Interviewer: The target is glutaredoxin 3 from a Planctomycetota bacterium: MTTKPKVTVYRTAYCPFCIQAVRFLRELGVEFEEVSLDDHPDRRAFTSSILPGHTTVPLVVVGDRPLGGLDDLHALHRRGALLSALSG

The starting binder is a nanobody: EVQLVESGGGLVQPGGSLRLSCTTSTSLSSDVTDGWYRQAPGKQRELVASISHYGIIIYADSMKGRFTISRDNARNTVFLEMNNLTTEDTAVYYCNADSGGGPDYYEEYWGQGTQVTVSS

Co-folded model of the target and the binder:
């Protein structure tokens, strides 16, 4: 019944934390897509509409479930929970 | 100094339930994530459940449906409700708090652990 959920990274082009998050996911072998917010008129409102309290990029979302930014990915990884969280 | 204190462990029969609590000695920053781990004799410590500062919850696959993590920020307390316990759940249960951040500048806090023993 369960399909692998789509992993989405909302980012801007030259965001250092976004670059690090993308590299981190690639090193883990995770499939994901990137969605640019470079042209979005209000990035803070956009990201907070997906994850209340999160007003920055990167924002990582798995299916309908937001995980947070780079620091949240690192914390999940330290706990051994990141690959599980990315699989849904 | 931050201290984590676990309580609620004990002896329980198979099929029984327990509720573990973990209270911090002081309010941590809003970026803290919390977790429960366990370590059975002769085994490595393993994740049971995690709750992020946004309230995002991850369970280890073997615990899904039986264990529930929750948090009461007003009381600086994290709970683990454990249901339908079996002898394989016998372990020392540890709570953990992680300050967030990158691998070079995060802080981790661990409790002393509370023993859970499931036996008939």
């Amino acid at each position: 019944m369960t399909t692998k959920p789509k992993v989405t990274v909302y980012r801007t082009a030259y965001c250092p934390f976004c670059i690090q998050a993308v590299r981190f996911l690639r090193e883990l072998g995770v499939e994901f897509e990137e969605v640019s917010l470079d042209d979005h008129p209000d990035r803070r409102a956009f990201t907070s509409s997906i994850l209340p309290g999160h007003t920055t990029v990167p924002l990582v979302v798995v299916g309908d479930r937001p995980l947070g930014g780079l620091d949240d990915l690192h914390a999940l990884h330290r706990r051994g929970a990141l690959l599980s969280a990315l699989s849904g | 100094e931050v201290q984590l204190v676990e309580s609620g462990g004990g002896l329980v029969q198979p099929g029984g339930s327990l509720r573990l609590s973990c209270t911090t000695s002081t309010s941590l920053s809003s970026d803290v994530t919390d977790g429960w781990y366990r370590q059975a004799p002769g085994k490595q410590r393993e994740l049971v459940a995690s709750i992020s500062h946004y309230g995002i919850i991850i369970y280890a696959d073997s615990m899904k449906g039986r264990f529930t993590i929750s948090r009461d920020n007003a009381r600086n307390t994290v709970f683990l409700e454990m249901n339908n316990l079996t002898t394989e759940d016998t372990a020392v249960y540890y709570c953990n708090a992680d300050s967030g951040g990158g691998p070079d500048y995060y802080e981790e806090y661990w409790g002393q652990g509370t023993q859970v023993t499931v036996s008939s």

Where do they meet?

Designer: Mainly along a helical stretch of the target carrying acidic D71 and D72 and basic R78 and R79, beside a nonpolar patch of L67, L76, A81 and A85. The binder's T33, D34, S50 and N96 all hydrogen-bond to target R79. Numbering is sequential along each chain, with no antibody scheme. All structures and changes in binding are computed predictions, unconfirmed by measurement.

Interviewer: What happens with N96Y and A97L in the binder's CDR3?

Designer: The pair is predicted to weaken binding, so the starting sequence remains the working design. N96 hydrogen-bonds to target R79, which A97 only grazes. Larger side chains may crowd that arginine, but the variant has no reliable pose to show it.

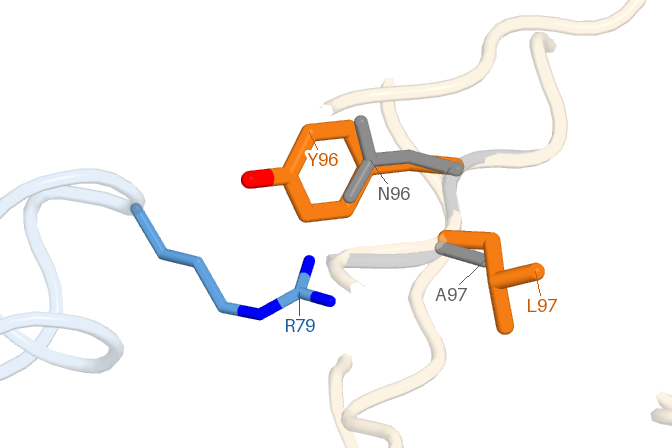
N96Y and A97L overlaid on the earlier pose near target R79, with old side chains gray, new ones orange and target residues blue. Throughout, dashed lines are the polar contacts of just the one model drawn; the text counts only contacts that most of the models share.

Interviewer: And G35N in CDR1 with P103W in CDR3?

Designer: This is also predicted to weaken binding and is dropped. Beforehand, G35 lies at the edge of target R79 and P103 rests against target H74. Both mutations add bulk, but the new arrangement is too uncertain to blame either.

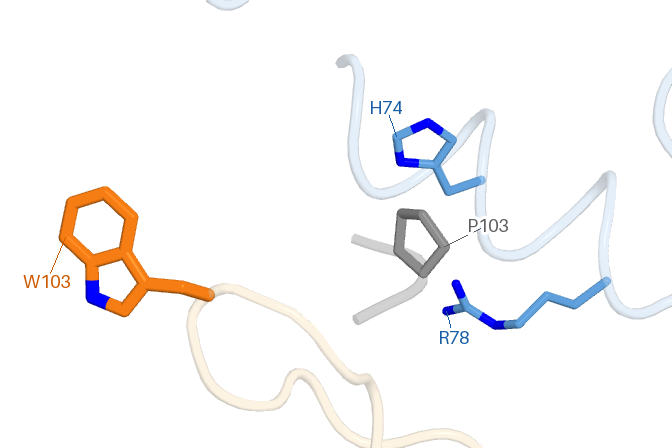
P103W overlaid on the earlier pose near target H74 and R78.

Interviewer: What about H53R in CDR2?

Designer: It is predicted to strengthen binding and enters the working design. Histidine's hydrogen bond to target D72 becomes a salt bridge, suggesting that a full positive charge suits this acidic spot. Elsewhere, binder T33 trades a hydrogen bond to target R79 for packing, and binder L47 leaves target A81.

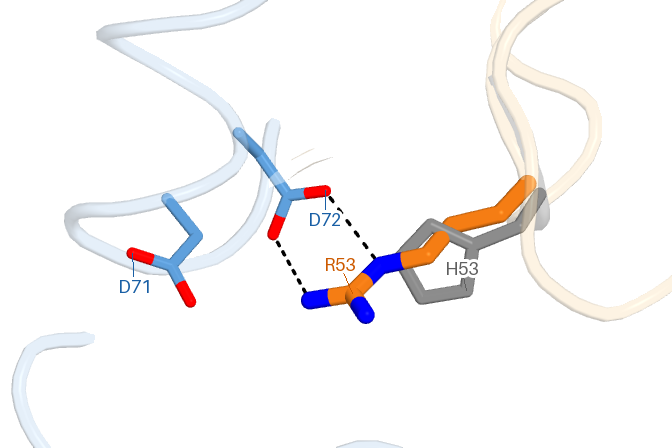
H53R beside target D71 and D72.

Interviewer: How do D98E, G100I and D104Y fare together in CDR3?

Designer: They are predicted to strengthen binding, and all are kept. E98 preserves the salt bridge to target R78. I100 lies against target D71, where glycine only brushed R78. Y104 replaces an aspartate with no steady partner, hydrogen-bonding to target Q20 and packing against Q20 and H74.

Binder R53 also gains a salt bridge to target D71, while binder P103 shifts from target H74 to F17 and L70, and binder G101 loses its backbone bond to target R78. Broader contact may explain the gain, but no single mutation can take the credit.

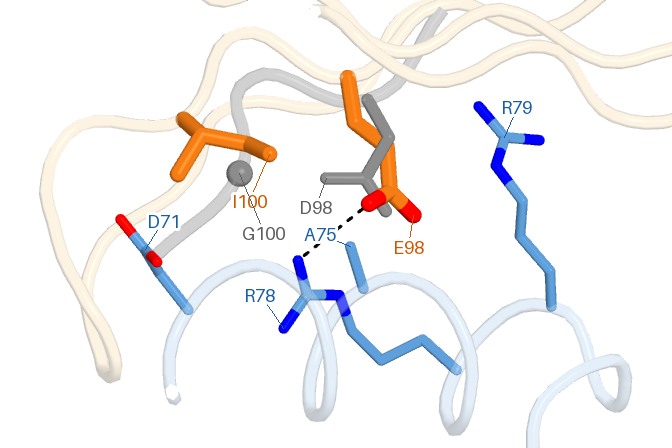
D98E and G100I with target D71, A75, R78 and R79.

Interviewer: What of Y54R and I58T in CDR2, plus E98K in CDR3?

Designer: Binding is predicted to weaken greatly, so the variant is discarded. In the working design, Y54 packs against target L51, H54 and D72, I58 covers target A81 and A85, and E98 pairs with target R78. No dependable pose emerges, though lost packing and a positive charge facing R78 are plausible costs.

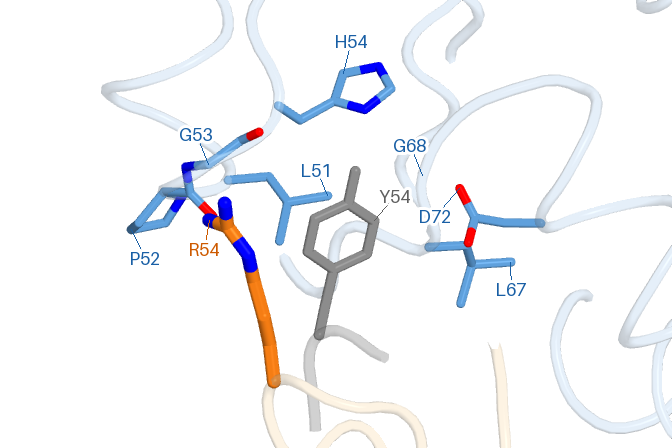
Y54R overlaid on the earlier pose near target L51, H54 and D72.

Interviewer: And Y54L with I56V, both in CDR2?

Designer: These too are predicted to weaken binding greatly, and neither stays. Leucine still touches target L51 but loses tyrosine's packing against target H54 and D72 and its hydrogen bond to H54. Binder position 56 switches from target R65 to L67. I suspect the missing ring and hydroxyl, although the valine could contribute.

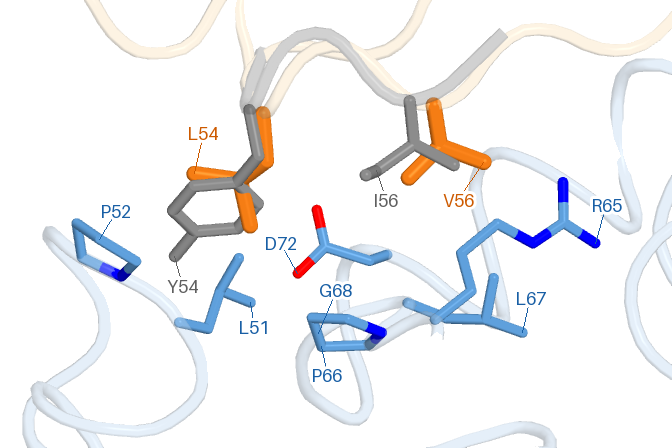
Y54L and I56V with target L51, R65, L67 and D72.

Interviewer: What does D34Y in CDR1 do alongside I58V?

Designer: The combination is predicted to strengthen binding and is carried forward. The mutated residues explain little: position 34 hardly reaches target R79 just before or after the change, and valine covers target A81 and A85 as isoleucine did. The benefit may be indirect, since binder T33 regains its hydrogen bond to target R79 and binder I56 adds contact with target L67.

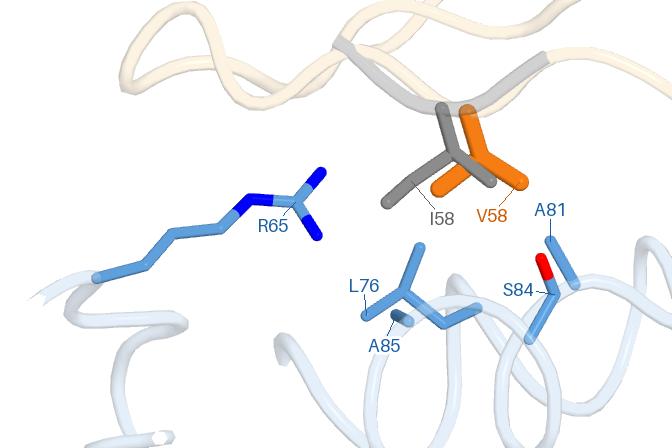
I58V near target L76, A81 and A85.

Interviewer: Suppose V58I is combined with G101L in CDR3?

Designer: Predicted binding is about the same, so the working design stands. Either residue at 58 covers target A81 and A85, and neither residue at 101 has a steady partner. The alanine patch seems to accept both branched side chains.

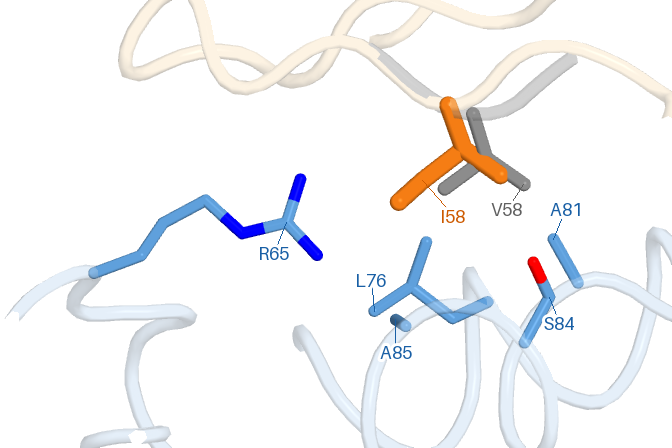
V58I near target A81, S84 and A85.

Interviewer: And V58I and G101L together with T33D in CDR1?

Designer: Again binding is predicted to hold level, and nothing is adopted. Positions 58 and 101 behave as before. D33 keeps the backbone hydrogen bond to target R79, but loses threonine's side-chain bond and sits near the like charge of target D72. That looks unfavorable, so the contacts don't explain the tolerance.

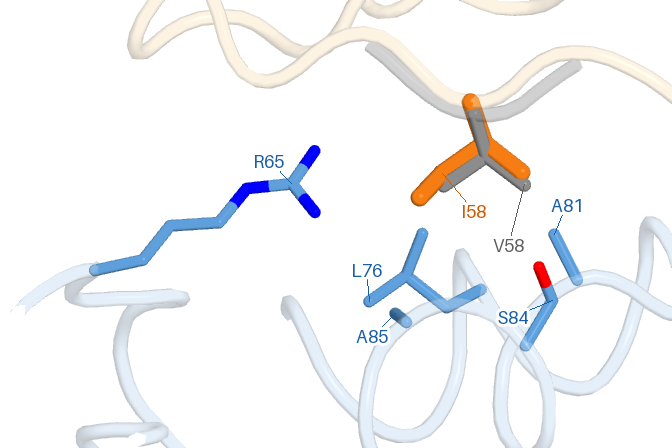
V58I with target R65, L76, A81 and A85.

Interviewer: What about S52N in CDR2 with G101L?

Designer: The prediction is essentially unchanged binding, and the working design stays. Serine has no stable contact, whereas asparagine hydrogen-bonds to the backbone of target L67. L101 remains unengaged. The new bond may only repay the cost of taking polar groups out of water.

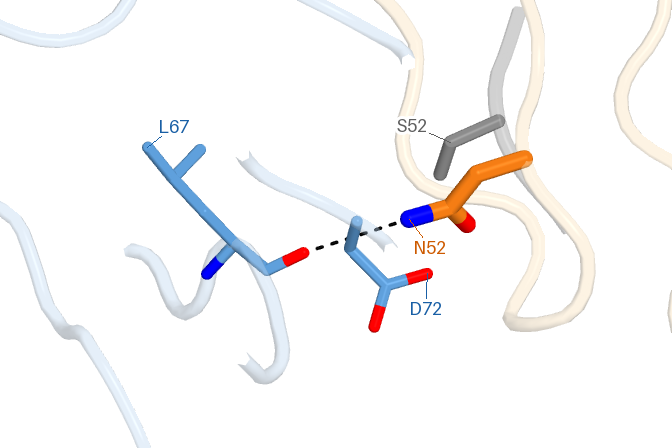
S52N beside target L67 and D72.

Interviewer: How about T33D, I56L and V58I?

Designer: They leave predicted binding roughly where it was and are not retained. Position 56 exchanges target R65 for L76 while keeping L67, and I58 adds target S84. D33 again loses a bond to target R79 and approaches D72. Gains and losses could be cancelling.

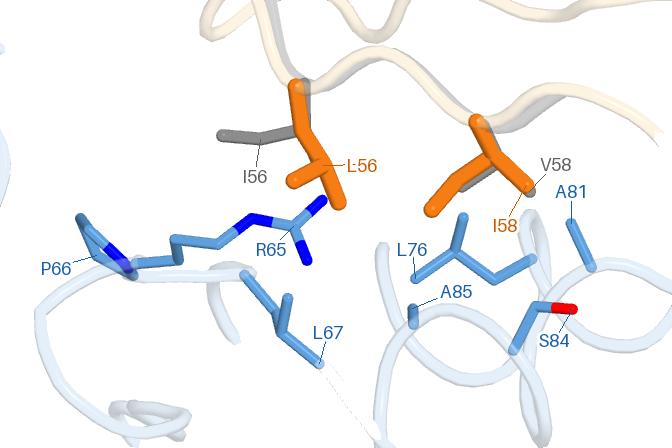
V58I and I56L with target L67, L76, A81, S84 and A85.

Interviewer: And I56L with G101L?

Designer: This pairing is predicted to strengthen binding, and both join the working design. L56 again moves from target R65 to L76 and keeps L67, while L101 finds no lasting contact. Leucine nestled between two target leucines is an attractive explanation, but neither mutation appears alone, and both also occur in variants that made no difference.

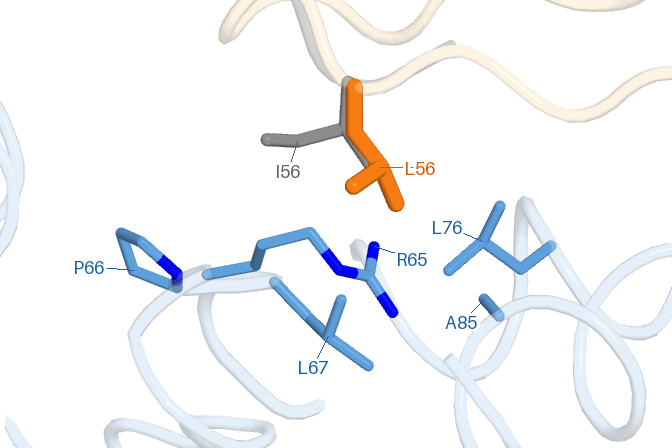
I56L among target R65, P66, L67, L76 and A85.

Interviewer: What follows from T33I and Y34W in CDR1?

Designer: They are predicted to weaken binding sharply and are left out. Isoleucine leans on target R79 but loses both of threonine's hydrogen bonds to it, and position 34 still scarcely reaches it. Binder S50 and E98 pick up polar contacts with R79, apparently without making up for the changes.

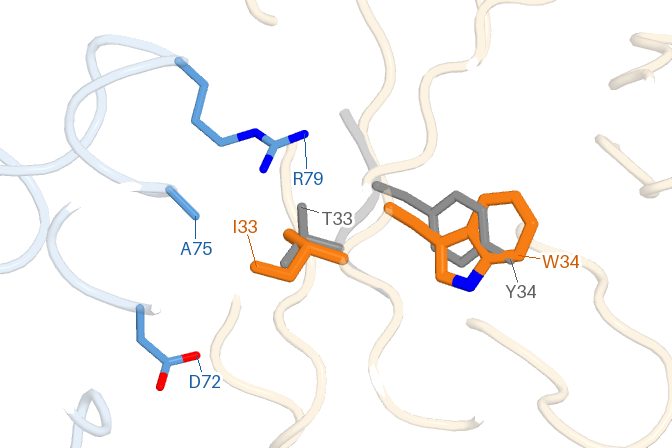
T33I and Y34W near target D72, A75 and R79.

Interviewer: And S50I alone, in CDR2?

Designer: A large weakening of binding is predicted, so serine stays. By this stage it only skims target R79 and A81. Isoleucine presses against R79, and binder E98 gains a salt bridge there, but binder T33 loses a hydrogen bond to R79 and binder Y104 loses packing with target Q20. Nonpolar bulk probably disturbs the arginine's polar surroundings.

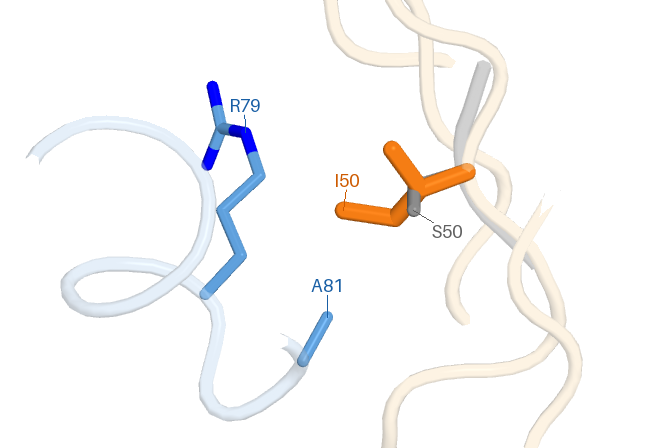
S50I beside target R79 and A81.

Interviewer: What does R53D do?

Designer: It is predicted to weaken binding greatly, and arginine is retained. The salt bridges to target D71 and D72 vanish, aspartate finds no steady partner, and binder Y54 loses its hydrogen bond to target H54. This single change supports the idea that the acidic pair favors a positive partner.

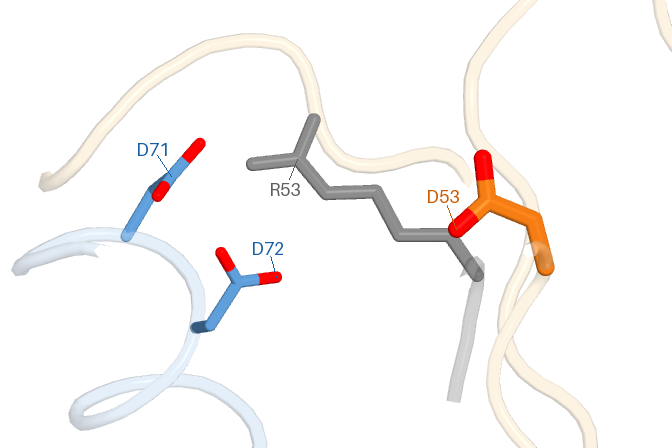
R53D with target D71 and D72.

Interviewer: And R53H with Y104D?

Designer: Restoring these starting residues is predicted to weaken binding, so neither returns. Histidine offers a hydrogen bond to target D72 in place of the salt bridges. Aspartate just grazes target H74, giving up tyrosine's packing and its bond to target Q20. Either loss could matter.

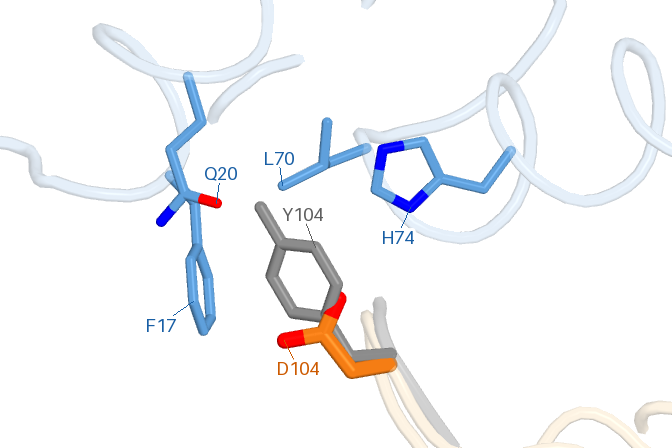
Y104D near target F17, Q20, L70 and H74.

Interviewer: How does V58K fare?

Designer: Lysine is predicted to weaken binding, so valine remains. It keeps the contacts with target A81 and A85 and adds packing and a hydrogen bond to the backbone at target S84. The contacts alone don't explain the loss, though placing a charge on a nonpolar patch may be costly.

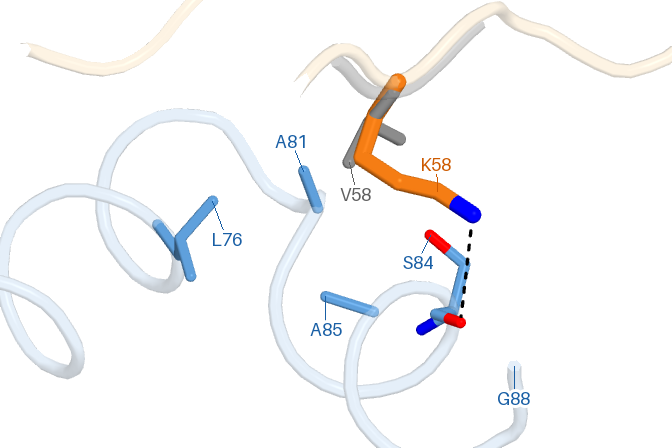
V58K with target L76, A81, S84 and A85.

Interviewer: What about L56F?

Designer: Phenylalanine is predicted to strengthen binding and is kept. Where leucine touches target L67 and L76, the ring gives up L76 and spreads across target R65, P66, L67 and A85. Its broad, flat face probably fits this surface better.

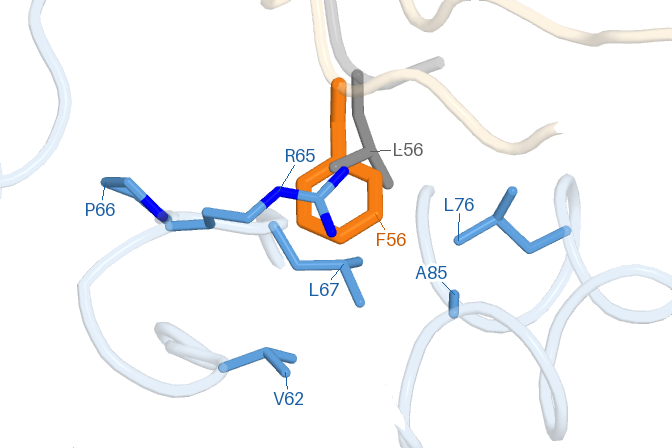
L56F among target R65, P66, L67, L76 and A85.

Interviewer: Which design comes out best overall?

Designer: The one carrying D34Y, H53R, I56F, I58V, D98E, G100I, G101L and D104Y, which is predicted to bind far more strongly than the start: EVQLVESGGGLVQPGGSLRLSCTTSTSLSSDVTYGWYRQAPGKQRELVASISRYGFIVYADSMKGRFTISRDNARNTVFLEMNNLTTEDTAVYYCNAESILGPYYYEEYWGQGTQVTVSS

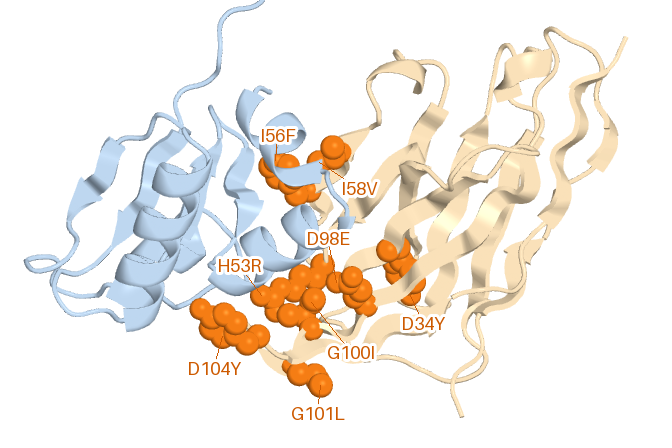
The whole final complex, with the target pale blue, the binder pale orange and side chains that differ from the start as orange spheres.

Interviewer: So what does this target want from a binder?

Designer: The predictions favor complementary charges: arginine at binder position 53 for target D71 and D72, and an acidic residue at 98 for target R78. They also favor polar partners for target R79, supplied in the final model by the binder's T33, N96 and framework Y37, with a small serine at 50.

Around these, they favor tyrosine at binder 54 to pack against and hydrogen-bond to target H54, phenylalanine at 56 over target R65 to L67, and valine or isoleucine at 58 on target A81 and A85. In CDR3, I100, P103 and Y104 extend the interface over target F17, Q20, L70, D71 and H74, though their separate contributions are unresolved.

The predictions argue against a negative charge at binder 53, lysine at 58 and nonpolar bulk at 50. With less certainty, because those mutations come in combinations, they also argue against replacing binder Y54 or putting larger nonpolar residues in place of those that hydrogen-bond to target R79.